Mutating a minibinder against a Rhodococcus DUF3263 protein

The target was a DUF3263 domain-containing protein from an unclassified Rhodococcus, possibly a single domain of it: MLLKSDRAILDFALKWLPWGGGSDEDIMVGFGLSAVQFYSRLQAFLDSGARPQDLNETNVVELYRLCNSHLAQVRRLRK

The starting binder was a 90-residue minibinder: SKLEEKLIKKDVKEAKKGLKEIKAKGEAKSLMHLVVDAAAKDSNLFNALKSAKRLNEVEKVLSDYFKKNGIKEDPRAAAIVFFARRQKIN

Modelled complex:
């Protein structure tokens, strides 16, 4: 099942993916989430195995790369 | 290539200068969103932007797109903002 909030997170990530991802400001304004919260939810969605029609294998690989980049940075964020 | 790197560095300098003026007008965010939203809906625009390496190439792509779609924004300003974001200029 694809939640409305997960659909919106995916749409935003896909729109900005080719250009390096959305800004932290746009994420907070649009979702009320920190970058860590946003990318953690996106990664959990990808881990669920849900694959709507507009989500091809190439985009899945690139979305994981984007999530890992943001989640692996800064020692405090990696606890 | 080294020639391409030199040309891109020149483009980066120009984009830095232009971006300061666009930010002073408060237009940078709206222009970036305009380009990204358009590319999300138009695969021809998306592919043309992906292929455009030089600042003037980005400007040409956006100029043609804006003319065809009746968009009244300045294609040079939009190109500067988009190019700067792609080059990680802040």
């Amino acid at each position: 099942m694809l939640l409305k909030s997960d659909r919106a997170i995916l749409d935003f990530a896909l729109k900005w993916l080719p250009w390096g991802g959305g800004s932290d400001e746009d994420i907070m304004v649009g979702f009320g989430l920190s970058a860590v919260q946003f990318y953690s939810r996106l990664q959990a969605f990808l881990d669920s195995g849900a694959r709507p029609q507009d989500l091809n294998e190439t985009n899945v690989v690139e979305l994981y790369r984007l999530c890992n980049s943001h989640l692996a940075q800064v020692r405090r964020l990696r606890k | 290539s080294k020639l391409e790197e030199k040309l891109i560095k020149k483009d980066v300098k120009e984009a830095k200068k232009g971006l300061k003026e666009i930010k002073a007008k408060g237009e940078a965010k709206s222009l970036m969103h305009l380009v990204v939203d358009a590319a999300a809906k138009d695969s021809n625009l998306f592919n043309a932007l992906k292929s455009a390496k030089r600042l003037n190439e980005v400007e040409k792509v956006l100029s043609d797109y804006f003319k065809k779609n009746g968009i009244k924004e300045d294609p040079r300003a939009a190109a500067i903002v988009f190019f700067a974001r792609r080059q990680k200029i802040n």

The site on the target comprised Lys15, Trp16, Glu25 and Asp26 in helices, and Pro18, Trp19, Gly21 and Ser23 in loops. The binder faced it with helices 2, 3 and 5. Every structure and binding effect described here was computed, not measured. Each trial mutated the incumbent, meaning the best design so far, and was compared with it.

Trial 1. Lys50Glu reversed the charge of a residue in binder helix 3 that packed against target Trp19. The variant was predicted to bind worse and was dropped. Its placement on the target was uncertain, so no new contacts could be read. Glutamate is shorter than lysine and negatively charged, which probably made it a poorer partner for tryptophan's electron-rich ring.

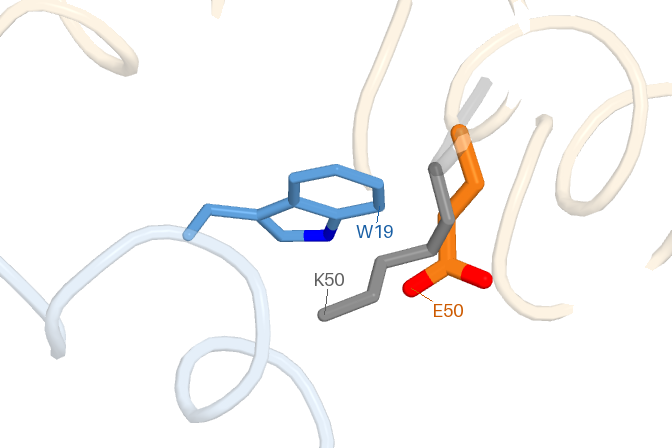
Lys50Glu beside target Trp19, with the old side chain in gray, the new one in orange and target residues in blue, as in the other close-ups. These views use one predicted model apiece and draw its polar contacts as dashes; a bond that most other predictions lack is treated as absent in the text.

Trial 2. Lys50Leu and Phe82Tyr together changed residues in binder helices 3 and 5, both of which lay against target Trp19. The predicted verdict was strongly destabilizing for binding, and the model found no reliable arrangement of the complex. Losing lysine's reach or crowding in a hydroxyl could have disturbed the fit around Trp19, but the two effects could not be separated.

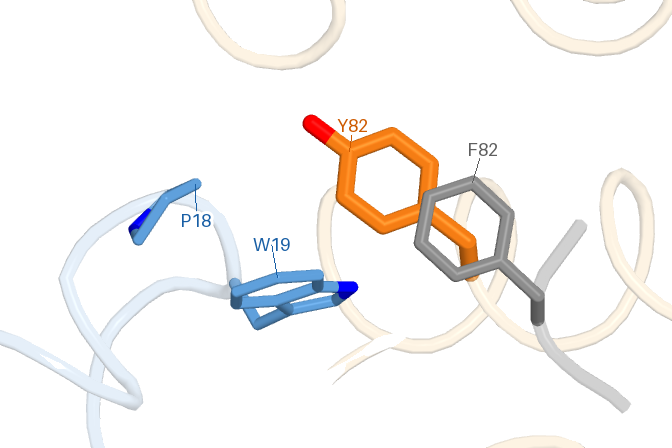
Phe82Tyr with target Pro18 and Trp19.

Trial 3. Leu3Glu put a charge in binder helix 1, where the leucine had no consistent contact with the target. The binder carrying it was predicted to roughly match the incumbent, which stayed in place. The glutamate did not engage the target either, presumably because it lay outside the interface.

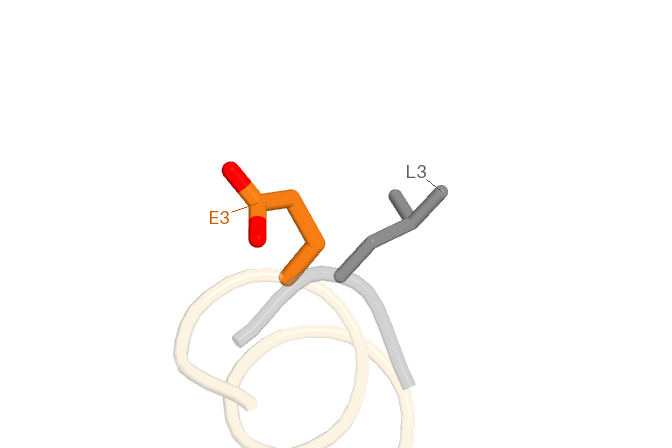
Leu3Glu, with no target residue near enough to draw.

Trial 4. His33Ala removed a ring in binder helix 2 that packed against target Trp16 and hydrogen-bonded to target Asp26. In terms of predicted binding, this was a step backward. The variant had no dependable bound position. A methyl group offers little packing surface and no hydrogen bond, so both of histidine's roles were probably lost.

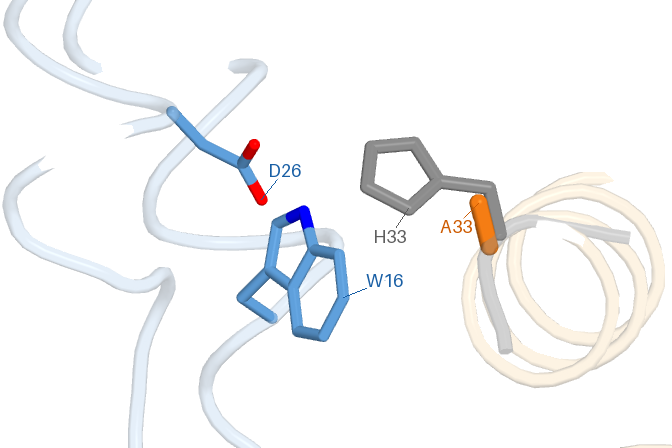
His33Ala with target Trp16 and Asp26.

Trial 5. Arg85Gln changed a residue in binder helix 5 that rested on target Trp16 and hydrogen-bonded to the backbone of target Gly21. Checked in silico, it looked like a wash and was not kept. Glutamine retained the hydrogen bond but lost the packing, suggesting that arginine's charge and its contact with Trp16 added little overall.

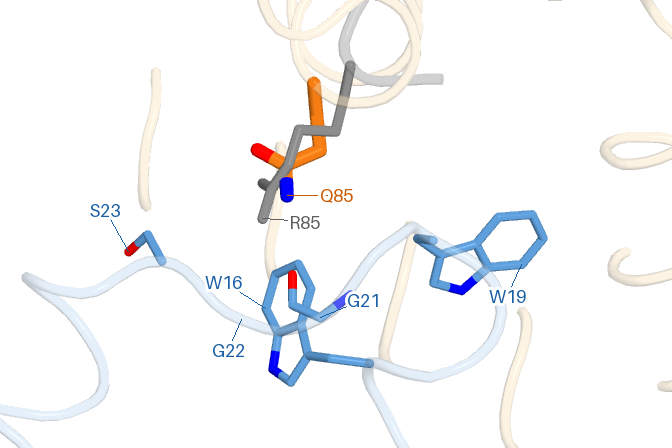
Arg85Gln with target Trp16, Trp19, Gly21, Gly22 and Ser23.

Trial 6. His33Asp placed an acid at the binder position that touched target Trp16 and Asp26. The mutation was expected to make the binder inferior to the incumbent. How the variant sat on the target remained unresolved. Aspartate has no ring to lay against Trp16, and its charge would likely repel Asp26.

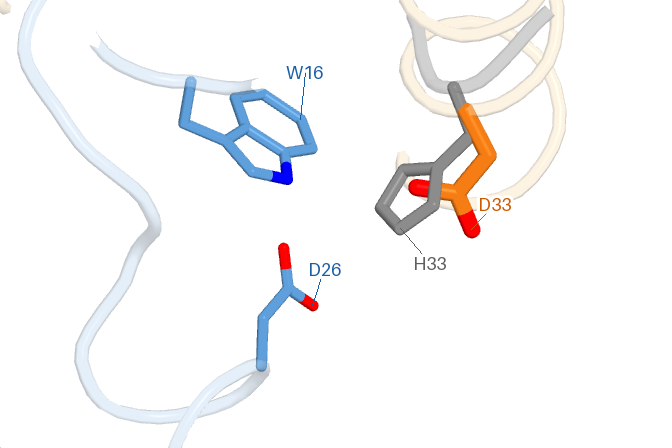
His33Asp with target Trp16 and Asp26.

Trial 7. Val36Met lengthened a side chain in binder helix 2 that nestled among target Lys15, Trp16 and Trp19. The variant was dropped, with far worse predicted binding and no trustworthy model of the complex. Both residues are hydrophobic, so shape was the likely problem: compact valine fitted a space that methionine may have overfilled.

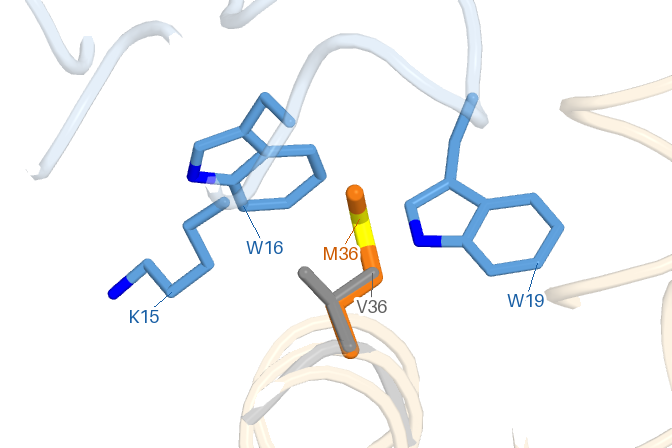
Val36Met, with the variant laid onto the earlier design's pose, beside target Lys15, Trp16 and Trp19.

Trial 8. Leu49Trp enlarged a residue in binder helix 3 that only grazed target Trp19. The computed verdict was destabilizing for binding, and the variant did not settle convincingly on the target. A light contact evidently need not mean spare room, and the large ring may have crowded Trp19 or the binder's own helices.

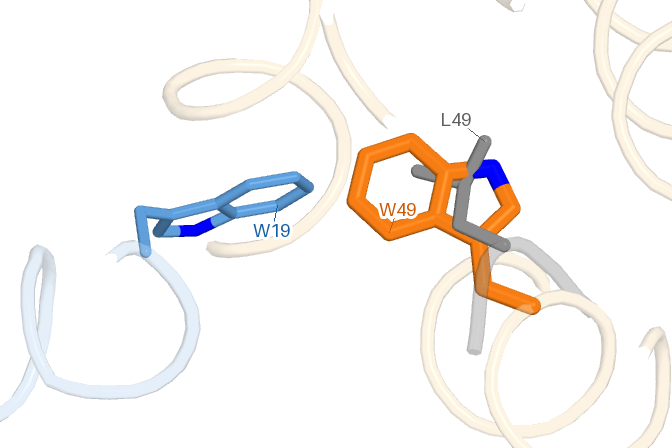
Leu49Trp beside target Trp19.

Trial 9. Phe82Trp swapped the ring in binder helix 5 that lay against target Trp19 for a larger one. This binder was predicted to underperform the incumbent by a wide margin, and its binding mode was unclear. Together with trial 2, the result suggested a snug space suited to phenylalanine, although only this trial changed the position alone.

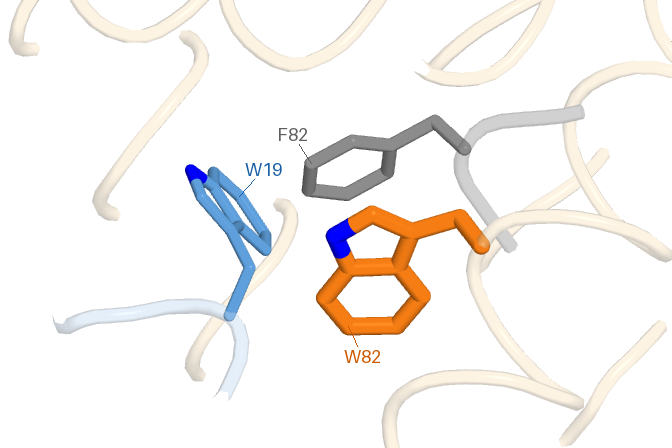
Phe82Trp beside target Trp19.

Trial 10. Arg86Gln removed a charge in binder helix 5, where the arginine made no lasting contact with the target. In terms of predicted binding, it was an improvement, and the variant became the incumbent. Gln86 packed against target Trp19, and binder Lys50 gained a hydrogen bond to the backbone of target Pro18. The shorter, neutral side chain may have let this loop sit more closely against the binder.

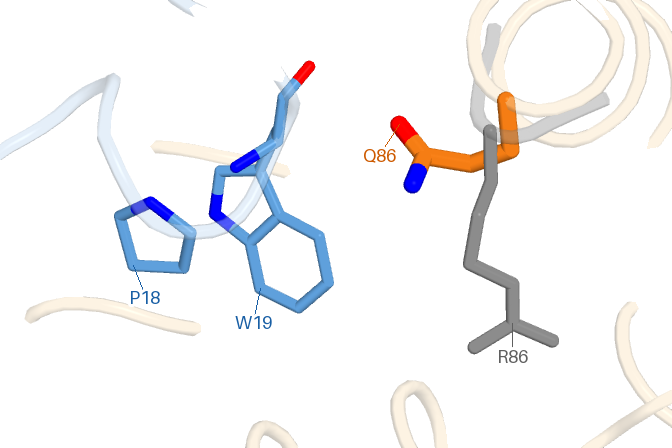
Arg86Gln with target Pro18 and Trp19.

Trial 11. Phe46Lys replaced a ring in binder helix 3 that packed against target Pro18 and Trp19. In silico it looked like an upgrade, and it was carried forward with Arg86Gln. Lys46 still touched Trp19 but no longer Pro18, and the hydrogen bond from binder Lys50 to Pro18 disappeared. These contacts did not explain the gain. Possibly a flexible chain with a charged tip suited the spot better than a rigid, hydrophobic ring.

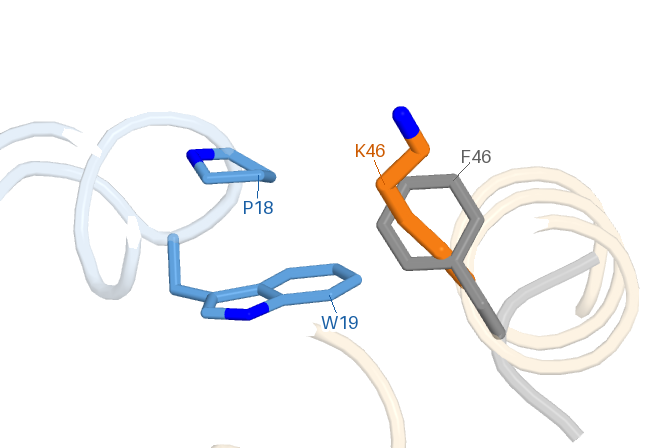
Phe46Lys with target Pro18 and Trp19.

Trial 12. His33Arg introduced a long, positive side chain where the binder's histidine met target Trp16 and Asp26. It was expected to leave the binder far inferior to the incumbent. Arg33 formed a salt bridge with Asp26, but the packing on Trp16 was gone, as was the salt bridge from binder Lys29 to Asp26. Arginine apparently displaced an existing partner of the acid while giving up the ring contact.

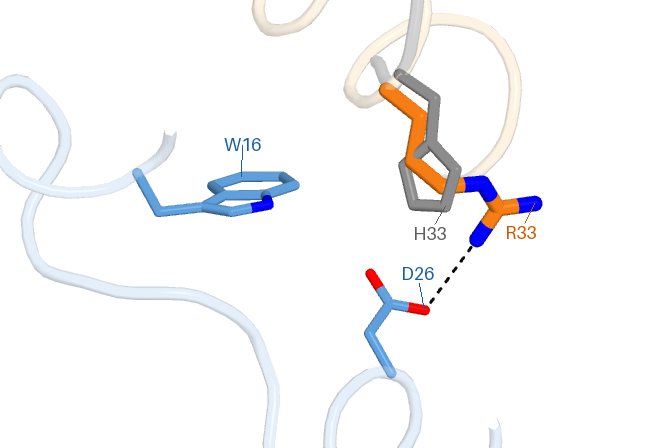
His33Arg with target Trp16 and Asp26.

Trial 13. Asp37Asn and Arg85Phe were made together. Asp37, in binder helix 2, formed a salt bridge with target Lys15, while binder Arg85 touched target Trp16 and, in this incumbent, hydrogen-bonded to the backbone of target Trp19 and Gly21. The variant was a keeper, predicted to bind better, and both mutations joined the incumbent. Asn37 held Lys15 through a hydrogen bond, and Phe85 packed against both tryptophans. Aromatic packing plausibly outweighed the lost backbone bonds, but neither mutation was tested alone, so the credit belonged to the pair.

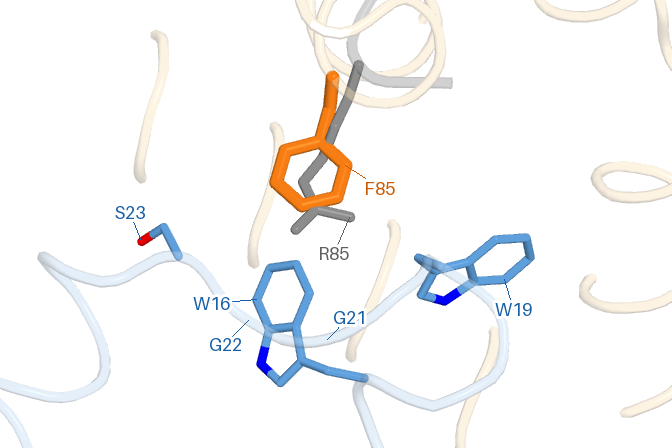
Arg85Phe with target Trp16, Trp19, Gly21, Gly22 and Ser23.

Trial 14. His33Leu put a purely hydrophobic side chain in place of the binder ring that linked target Trp16 and Asp26. The predicted verdict was strongly destabilizing for binding. Leu33 only brushed Trp16 and could not hydrogen-bond to Asp26, and binder Ala40 lost contact with target Lys15. Like alanine, aspartate and arginine, leucine seemed unable to do both of histidine's jobs.

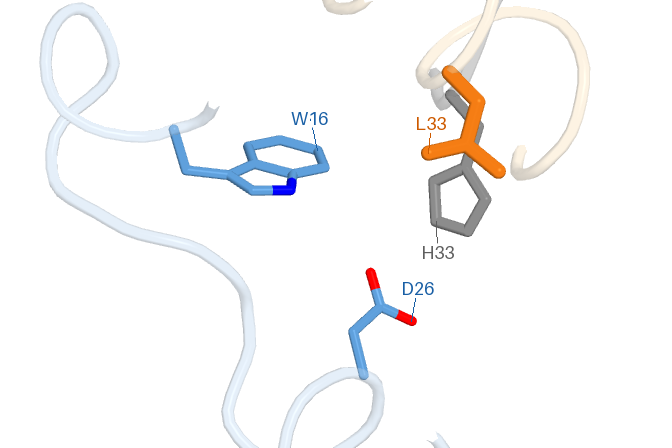
His33Leu with target Trp16 and Asp26.

Trial 15. Leu49Ile and Gln86Phe altered residues in binder helices 3 and 5 that both now packed against target Trp19. The binder carrying them was predicted to fall far short of the incumbent. Ile49 kept its contact, Phe86 made no stable one, and binder Ile89 came to touch Trp19. The packing around that tryptophan had apparently shifted, though either mutation could have been responsible.

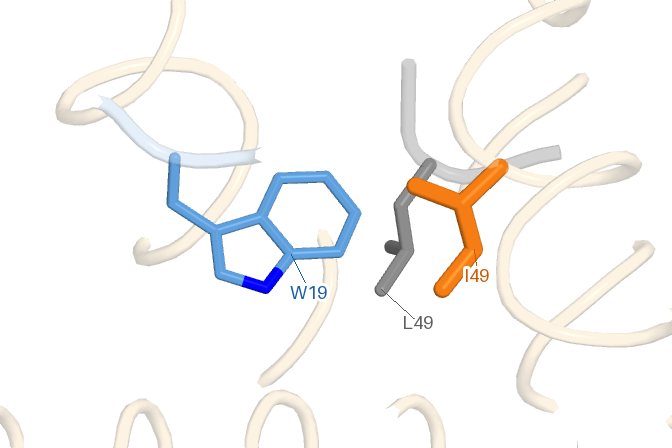
Leu49Ile beside target Trp19.

Trial 16. Ile22Val and Ser43Glu changed residues in binder helices 1 and 3, neither in regular contact with the target. For predicted binding, the pair was neither a gain nor a loss, and the incumbent stood. The new side chains also stayed clear of the target, which probably explained the lack of effect.

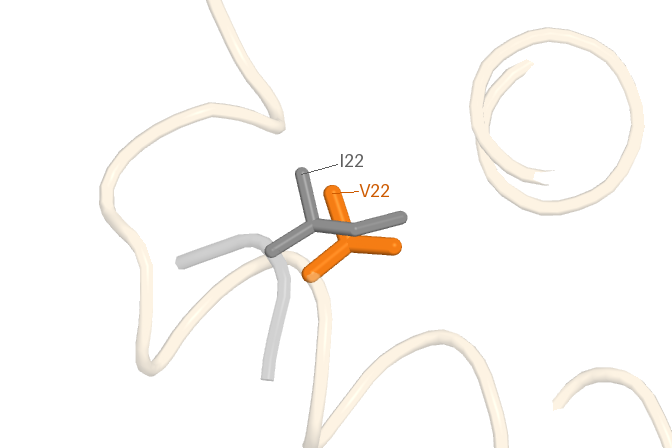
Ile22Val, with no target residue near enough to draw.

The best design overall came from trial 13 and carried Asp37Asn, Phe46Lys, Arg85Phe and Arg86Gln. It was predicted to bind far better than the starting binder, and its interface was modelled with confidence.

Final sequence: SKLEEKLIKKDVKEAKKGLKEIKAKGEAKSLMHLVVNAAAKDSNLKNALKSAKRLNEVEKVLSDYFKKNGIKEDPRAAAIVFFAFQQKIN

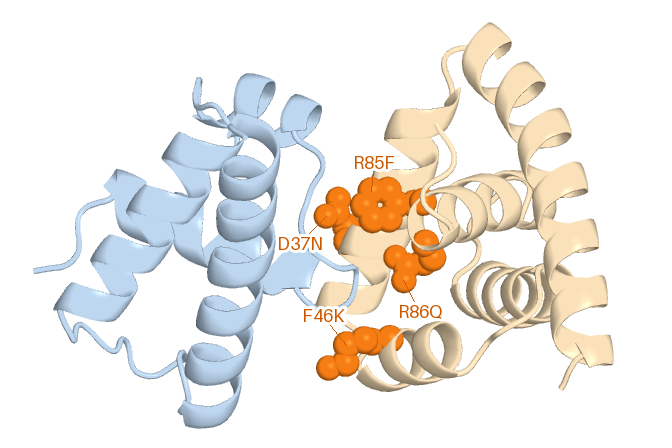
The whole final complex, with the target in pale blue, the binder in pale orange and the side chains that differ from the start as orange spheres.

The predictions favored a binder that fitted closely around the target's Trp16 and Trp19. On binder helix 2, that meant compact Val36 against both rings and His33 linking Trp16 to target Asp26. Alongside them, though never varied, Met32 touched Trp16, Ala40 touched target Lys15, and Lys29 formed salt bridges with target Glu25 and Asp26. Neutral Asn37 facing Lys15 and aromatic Phe85 across both tryptophans were favored as a pair.

Around target Trp19, the models favored lysines at binder positions 46 and 50, leucine at 49, phenylalanine at 82 and glutamine at 86, with Lys46 also reaching target Pro18 in the final complex. They disfavored bulkier side chains at 36, 49 and 82, an acid at 50, and every replacement tried for His33, even one that made a salt bridge. Mutations away from the interface made little predicted difference.